Interviewer: How does a binder grip a surface where greasy side chains lie among acidic ones? That is the problem posed by this site on a response regulator receiver domain-containing protein from Consotaella salsifontis.

The target: MTSGGRVGNLSESLRNPIPMSRFNGKKILVVEDEFMIAIDIEASLEELGANVACAGTLERALEAVESDRFDGVVLDLNLAGKEVYPVADILARQGIPFFFHTGHGVKSVLRNRYPDAVVCQKPCLSHELVDALASVMMKTADA

The starting minibinder, 63 residues long: QSSRERYIRRLIRRALRHLLRKARRRGDEELAEMIREALGMEDVEEQREALREIAEQFGHPSR

Predicted starting complex, target first:
Amino acid sequence: MTSGGRVGNLSESLRNPIPMSRFNGKKILVVEDEFMIAIDIEASLEELGANVACAGTLERALEAVESDRFDGVVLDLNLAGKEVYPVADILARQGIPFFFHTGHGVKSVLRNRYPDAVVCQKPCLSHELVDALASVMMKTADA
Amino acid sequence: QSSRERYIRRLIRRALRHLLRKARRRGDEELAEMIREALGMEDVEEQREALREIAEQFGHPSR
Repeated sequence: MTSGGRVGNLSESLRNPIPMSRFNGKKILVVEDEFMIAIDIEASLEELGANVACAGTLERALEAVESDRFDGVVLDLNLAGKEVYPVADILARQGIPFFFHTGHGVKSVLRNRYPDAVVCQKPCLSHELVDALASVMMKTADA
Repeated sequence: QSSRERYIRRLIRRALRHLLRKARRRGDEELAEMIREALGMEDVEEQREALREIAEQFGHPSR
């Protein structure tokens, strides 16, 4: 269990501490149709204590938000050519925090329709995605 | 051979290692063995396809 622990992970943690409890116990939904991107987001959030569910189609995302309650949601704007607005509308109505992870520059339209949502434009660094999610979750908790 | 191919291979292997940890935490030894076999694949496109199939067993998208 201690092999490799002197260098690498421990040194990295001490130089650049990541709050390991930042999302501890939080249930997060990642709505993303590209599996490598979805896995990367999942890995980043689980490392910070989150319980992550993934949905790769609009239909699966609708099922998820209708059958479970999430503490926060990461939404890709397009899922295999379908827009994610039906999911976002449900989340907004239920007061569930979310942000958009998008490759398109439509920020003003999204902010007008979803004033509490944040937009993170692809490519988005791991820490930017984590900060965006935490930001929307903190705002909703104040409500 | 190319820097792009090495980069893609690194991403695939990182994803496979992440899913291996999840399989082990679940106690799913069959899935863990599938992932270890995928990590040993030499062809990048074959390895990516194996990753896609494995990822579906964790509920990830198939695209």

Designer: The target offers hydrophobic Phe35, Met36 and Ile39 on a helix, with acidic Asp33, Asp40, Glu42 and Glu46 nearby. The binder meets them with its first and third helices and its tail loop. Every structure and outcome here is computed, not measured. Each design makes substitutions in the template, the best binder so far.

Interviewer: Suppose we put glutamine in place of Arg52 and valine in place of Pro61. An upgrade?

Designer: No, a predicted downgrade. On the third helix, either residue at 52 touches target Phe35. In the tail, proline lies against target Asp33, Phe35, Ala38 and Gly56, while valine keeps only Phe35 and the binder shifts. The ring may help seat the tail.

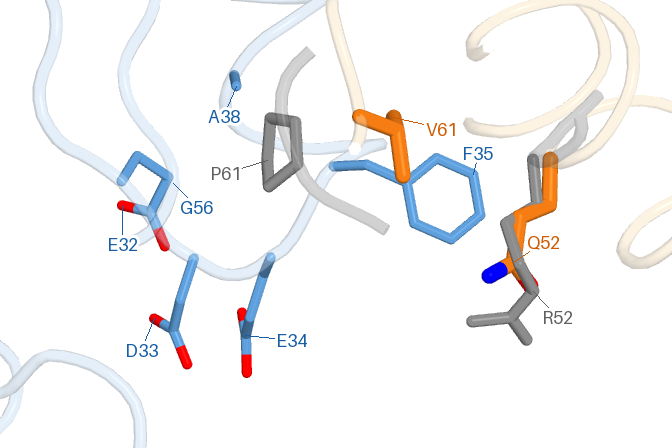
Valine in place of Pro61 and glutamine in place of Arg52 near target Asp33, Phe35 and Gly56, with old side chains gray, new ones orange and the target's blue. Dashes in these pictures mark polar contacts in a single prediction; the description keeps to bonds found in a majority of the models.

Interviewer: On the first helix, is methionine in place of Leu11, tyrosine in place of Leu19 and glutamate in place of Arg25 beneficial?

Designer: No, it is predicted to be detrimental. The leucines cover target Met36 and Ile39, and Arg25 grazes target Glu46, which glutamate might repel. With no reliable placement for the variant, the cause stays open.

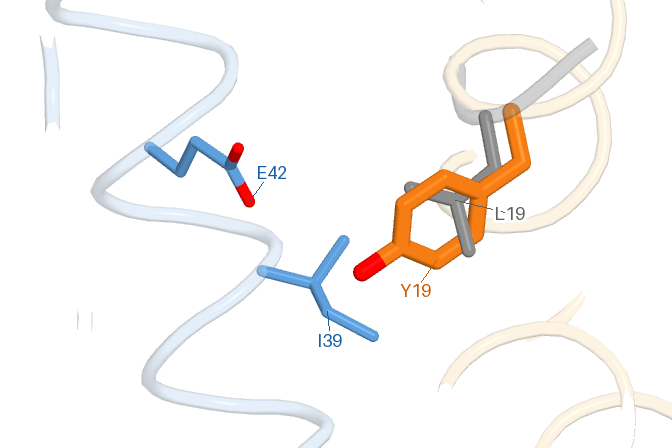
Tyrosine in place of Leu19, near target Ile39 and Glu42.

Interviewer: What is your estimate for valine in place of Leu11, tyrosine in place of Ala15 and tyrosine in place of Lys22?

Designer: Binding weakens greatly, by this estimate, with no dependable pose. Lys22's salt bridges to target Glu42 and Glu46 become impossible, and tyrosine may be too bulky where Ala15 meets target Ile39.

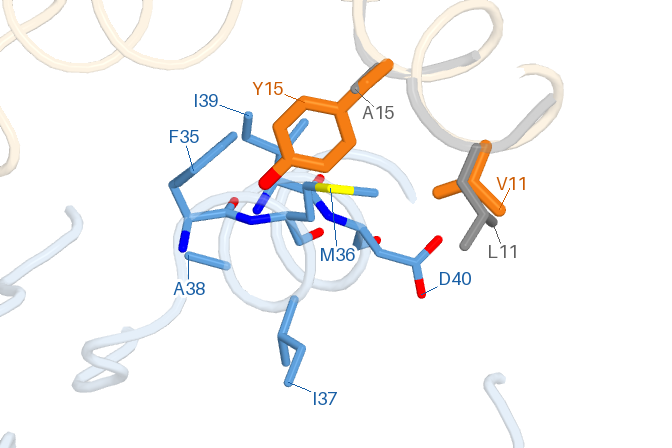
Tyrosine in place of Ala15 and valine in place of Leu11, overlaid on the template's pose by target Met36 and Ile39.

Interviewer: With isoleucine in place of Leu11, glutamine in place of Arg14 and methionine in place of Arg52, would binding stay the same?

Designer: No, it is predicted to fall sharply. The pose is uncertain, but removing two positive charges, including first-helix Arg14's salt bridge to target Asp40, plausibly hurts at an acidic site.

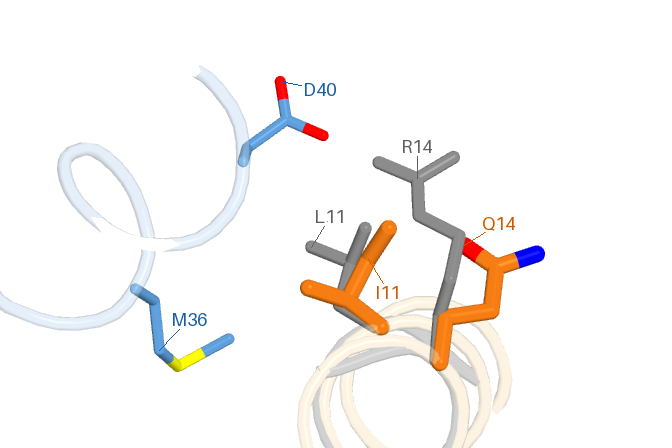
Isoleucine in place of Leu11 and glutamine in place of Arg14, overlaid on the template's pose by target Met36 and Asp40.

Interviewer: True or false: threonine in place of Ile12, serine in place of Ala15 and leucine in place of Lys22 loosen binding.

Designer: True, greatly, in the prediction, and no trustworthy pose emerges. Hydroxyls arrive where the first helix meets hydrophobic target Met36 and Ile39, and Lys22's charge goes. Any of these could matter.

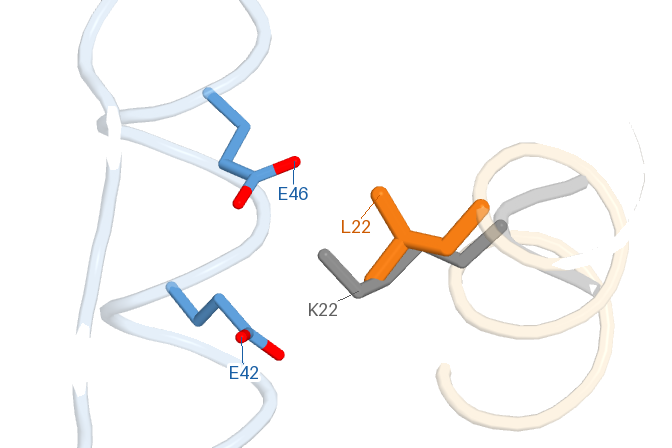
Leucine in place of Lys22, near target Glu42 and Glu46.

Interviewer: Would alanine in place of Leu51 and leucine in place of Arg63 be an upgrade?

Designer: No, a computed downgrade. Third-helix Leu51 spans target Phe35 and Met36, while alanine reaches only Phe35. At the tail's tip, leucine gives up arginine's salt bridge to target Asp33 and its contact with Ala80.

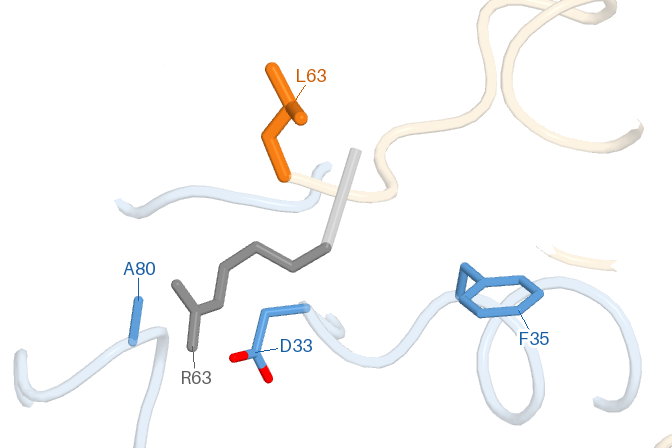
Leucine in place of Arg63, near target Asp33, Phe35 and Ala80.

Interviewer: Can aspartate in place of Arg14, tyrosine in place of Leu51 and leucine in place of Arg63 be considered beneficial?

Designer: No, they are predicted to be severely detrimental, leaving the pose unresolved. Aspartate would face target Asp40 with like charge, the bridge to target Asp33 goes, and tyrosine may crowd target Phe35.

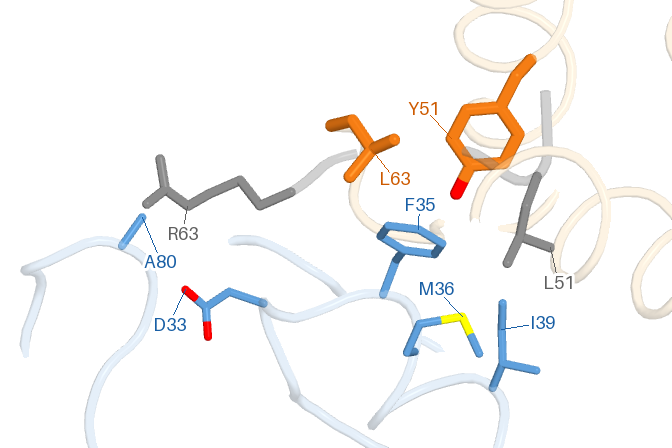
Leucine in place of Arg63 and tyrosine in place of Leu51, near target Asp33, Phe35 and Met36.

Interviewer: Does serine in place of His18 strengthen, weaken or preserve binding?

Designer: Weakens, by this estimate. From the first helix, histidine covers target Ile39, Glu42 and Ala43 and hydrogen-bonds to Glu42. Serine only brushes Ala43, and some tail contacts go too. The position seems to need reach.

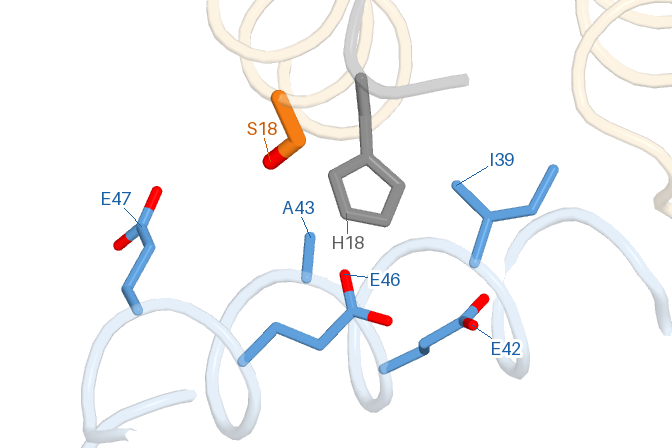
Serine in place of His18, near target Ile39, Glu42 and Ala43.

Interviewer: If glutamine in place of Ala15 and tyrosine in place of His18 were the only differences, would binding hold steady?

Designer: No, it is predicted to increase, and this becomes the template. Glutamine keeps alanine's contact with target Ile39, adds Met36 and hydrogen-bonds to that residue's backbone. Tyrosine preserves histidine's contacts and adds a hydrogen bond to target Glu46. Both combine packing with polar bonding, so either could be responsible.

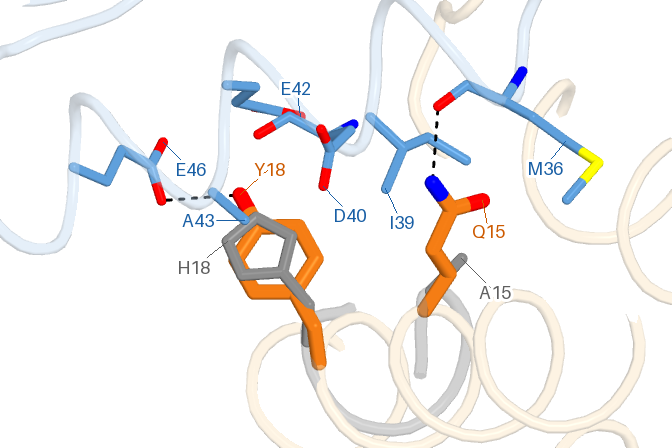
Glutamine in place of Ala15 and tyrosine in place of His18, near target Met36, Ile39, Glu42 and Glu46.

Interviewer: True or false: leucine in place of Ile8 makes binding less tight.

Designer: False; modelled binding is roughly equal, so isoleucine stays. It makes no lasting target contact from early in the first helix, and leucine merely skims target Met36.

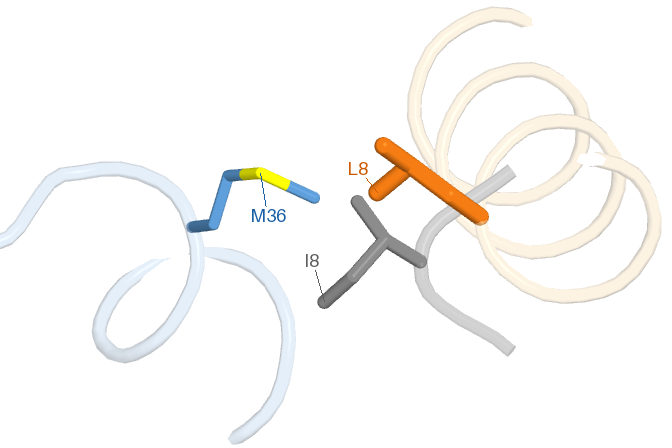
Leucine in place of Ile8, near target Met36.

Interviewer: Suppose someone swaps in arginine in place of Leu11. An upgrade?

Designer: Yes, a predicted upgrade, and the new template. Arginine rests on target Met36 as leucine does, but also hydrogen-bonds to its backbone and forms a salt bridge with target Asp40. A greasy stem with a charged tip seems to suit this boundary.

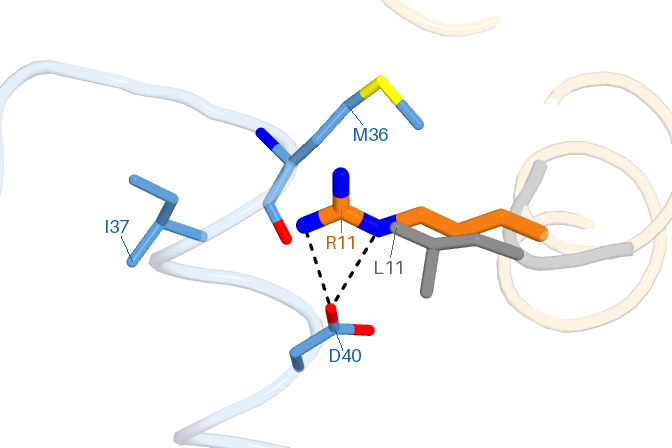
Arginine in place of Leu11, near target Met36 and Asp40.

Interviewer: Is leucine in place of Ala55, with isoleucine in place of Arg63, beneficial?

Designer: No, it is strongly detrimental in the prediction. Third-helix alanine touches target Phe35, and leucine adds Ile39. Isoleucine settles on Phe35, which arginine only grazes. But binder Leu51 loses target Met36, and binder His60 loses packing against target Ala38 and Glu42. Added bulk may displace neighbours.

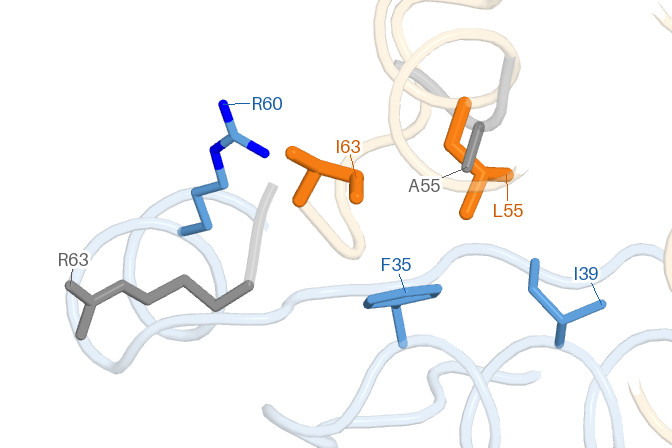
Isoleucine in place of Arg63 and leucine in place of Ala55 near target Phe35 and Ile39, with the old binder overlaid on the new pose.

Interviewer: Your best estimate for lysine in place of Arg48?

Designer: It preserves binding, by this estimate, and arginine stays. Lysine keeps the charge and lies more closely on target Phe35 and Met36 from the third helix, without evident benefit.

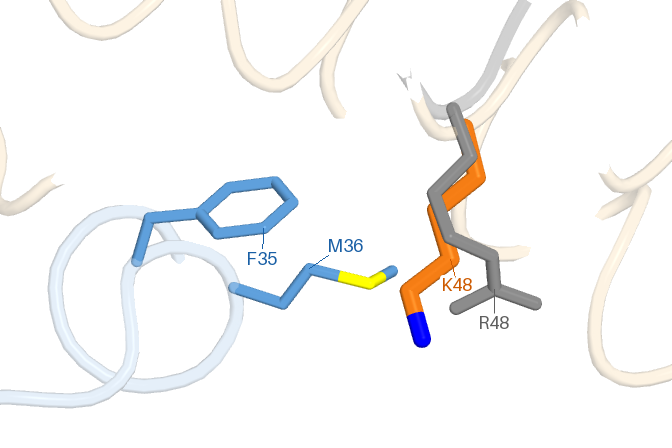
Lysine in place of Arg48, near target Phe35 and Met36.

Interviewer: With glutamate in place of Gly40, valine in place of Glu56 and leucine in place of His60, would binding be unchanged?

Designer: No, it is expected to increase, and all three enter the template. Positions 40 and 56, on the second and third helices, make no sustained target contact before or after. In the tail, leucine keeps target Ile39 and Cys54 but gives up Ala38 and the hydrogen bond to Glu42, while binder Tyr18 gains packing on target Glu46. These contacts don't clearly explain the gain.

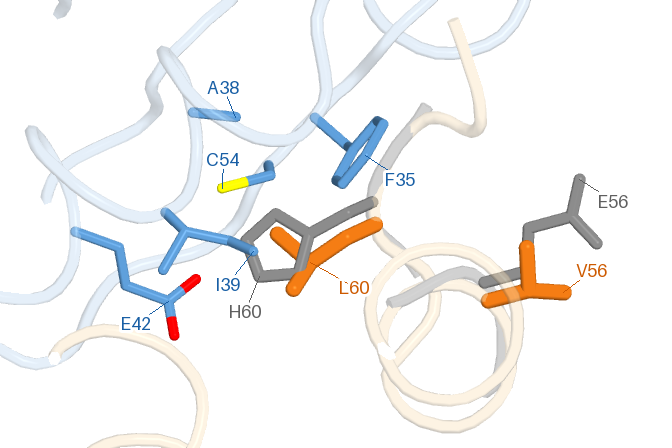
Leucine in place of His60 and valine in place of Glu56, near target Phe35, Ile39 and Cys54.

Interviewer: True or false: asparagine in place of Gln15, with isoleucine in place of Arg52, binds less tightly.

Designer: True, far less tightly, as modelled. Asparagine, one carbon shorter, retains target Ile39 and a hydrogen bond to Asp40 but misses Met36. Binder Arg11 also loses its bond to the Met36 backbone. Isoleucine still touches target Phe35, though its missing charge could contribute.

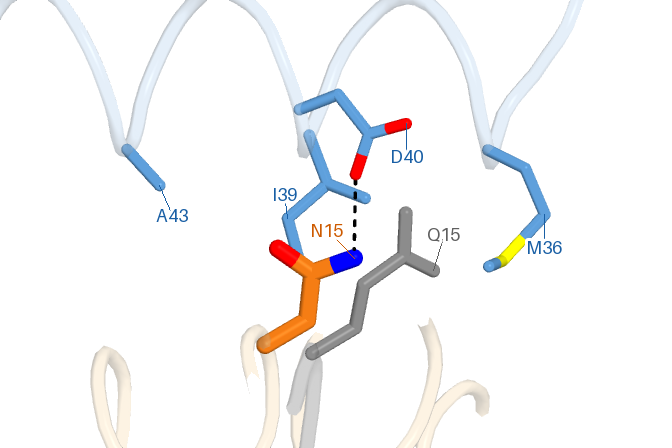
Asparagine in place of Gln15, near target Met36, Ile39 and Asp40.

Interviewer: Would tryptophan in place of Leu19, phenylalanine in place of Leu60 and tyrosine in place of Pro61 be an upgrade?

Designer: No, a steep predicted downgrade, with no credible pose. Both leucines lie by target Ile39, and proline nestles between target Phe35 and Gly56. Three aromatic side chains may not fit.

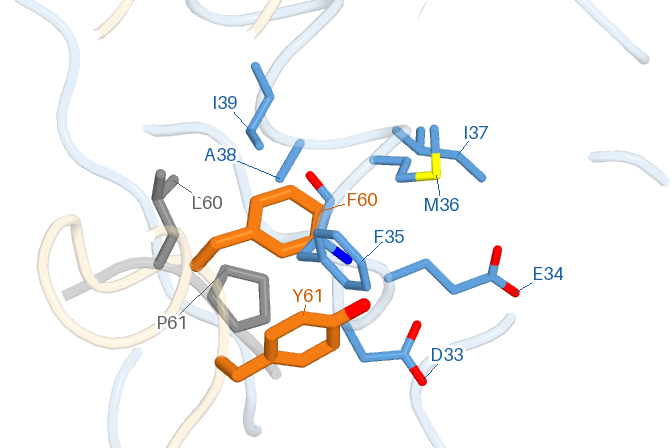
Tyrosine in place of Pro61 and phenylalanine in place of Leu60, overlaid on the template's pose by target Phe35, Ala38 and Ile39.

Interviewer: Are isoleucine in place of Tyr18, glutamine in place of Arg48 and asparagine in place of Leu51 beneficial together?

Designer: No, they are computed to be very detrimental, and the placement is unclear. Isoleucine cannot make tyrosine's hydrogen bond to target Glu42, and two polar amides would face the hydrophobic patch around target Phe35.

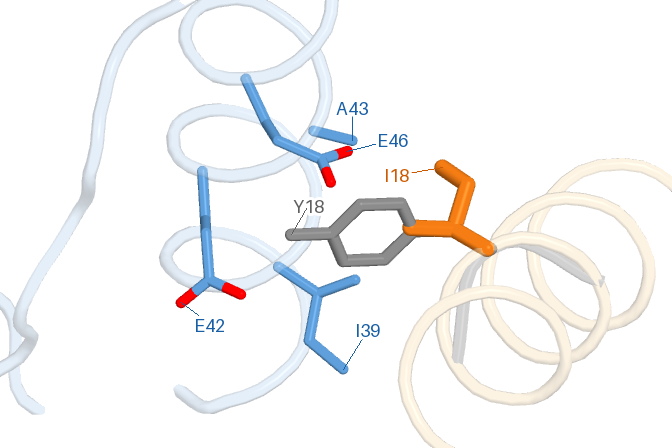
Isoleucine in place of Tyr18, overlaid on the template's pose by target Ile39, Glu42 and Glu46.

Interviewer: How do you estimate methionine in place of Arg11, tryptophan in place of Lys22 and asparagine in place of Ser62?

Designer: They weaken binding greatly, by this estimate. No convincing pose appears, but the salt bridges to target Asp40 and Glu42 cannot survive. Ser62, in the tail, hardly meets the target.

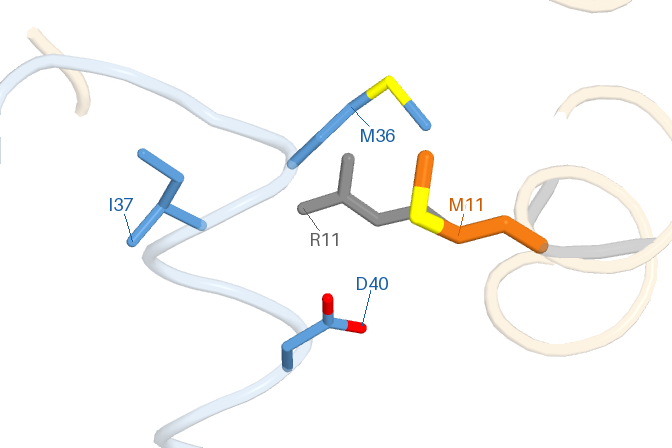
Methionine in place of Arg11, overlaid on the template's pose by target Met36 and Asp40.

Interviewer: With valine in place of Arg11 and arginine in place of Pro61, would binding remain the same?

Designer: No, it is predicted to drop steeply. Valine scarcely reaches target Met36 and cannot bridge to Asp40. Arginine at 61 holds none of proline's contacts, so positive charge apparently needs the right position.

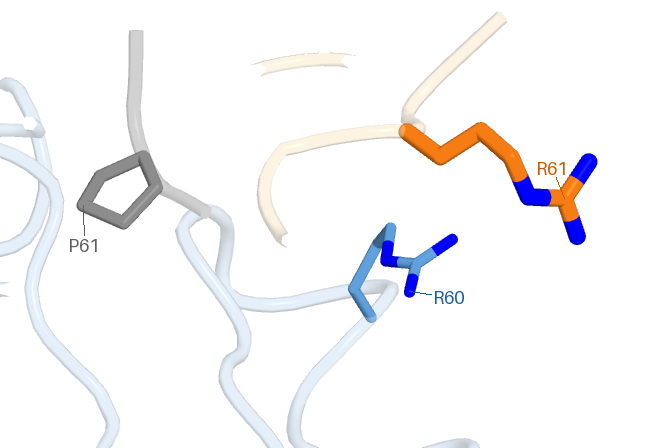
Arginine in place of Pro61 near target Arg60, with the old binder overlaid on the new pose.

Interviewer: Which design is best overall?

Designer: The template carrying Arg11, Gln15, Tyr18, Glu40, Val56 and Leu60. It is predicted to bind far better than the start, with a confidently modelled interface.

Its sequence: QSSRERYIRRRIRRQLRYLLRKARRRGDEELAEMIREALEMEDVEEQREALREIAVQFGLPSR

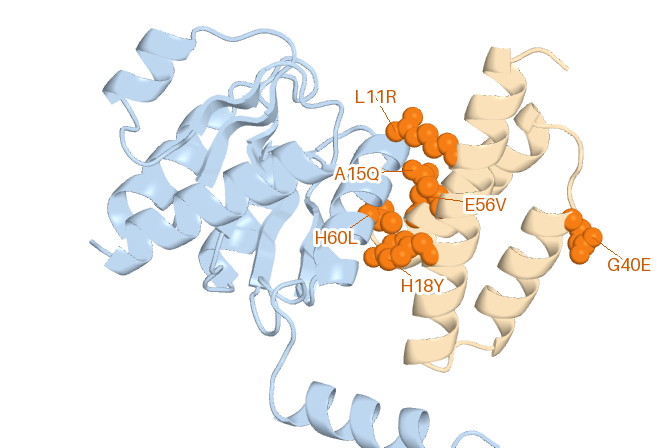
The whole final complex, with the target pale blue, the binder pale orange and side chains differing from the start as orange spheres.

Interviewer: What does this target want from a binder?

Designer: The predictions favor long first-helix side chains that both pack and make polar bonds: Arg11 and Gln15 against target Met36 and Asp40, and Tyr18 across target Ile39 and Glu42. Positive Lys22 and Arg25 pair with target Glu42 and Glu46. On the third helix, Leu51, small Ala55, Arg52 and arginine or lysine at 48 surround target Phe35. In the tail, Leu60 covers target Ile39 and Cys54, and compact Pro61 fits beside target Phe35 and Gly56.

They disfavor shortening 11, 15 or 18, removing positive charges near the target's acids, replacing Pro61 and crowding the hydrophobic patch. Most of those warnings come from combined substitutions, so the evidence is clearest for arginine at 11 and against serine at 18.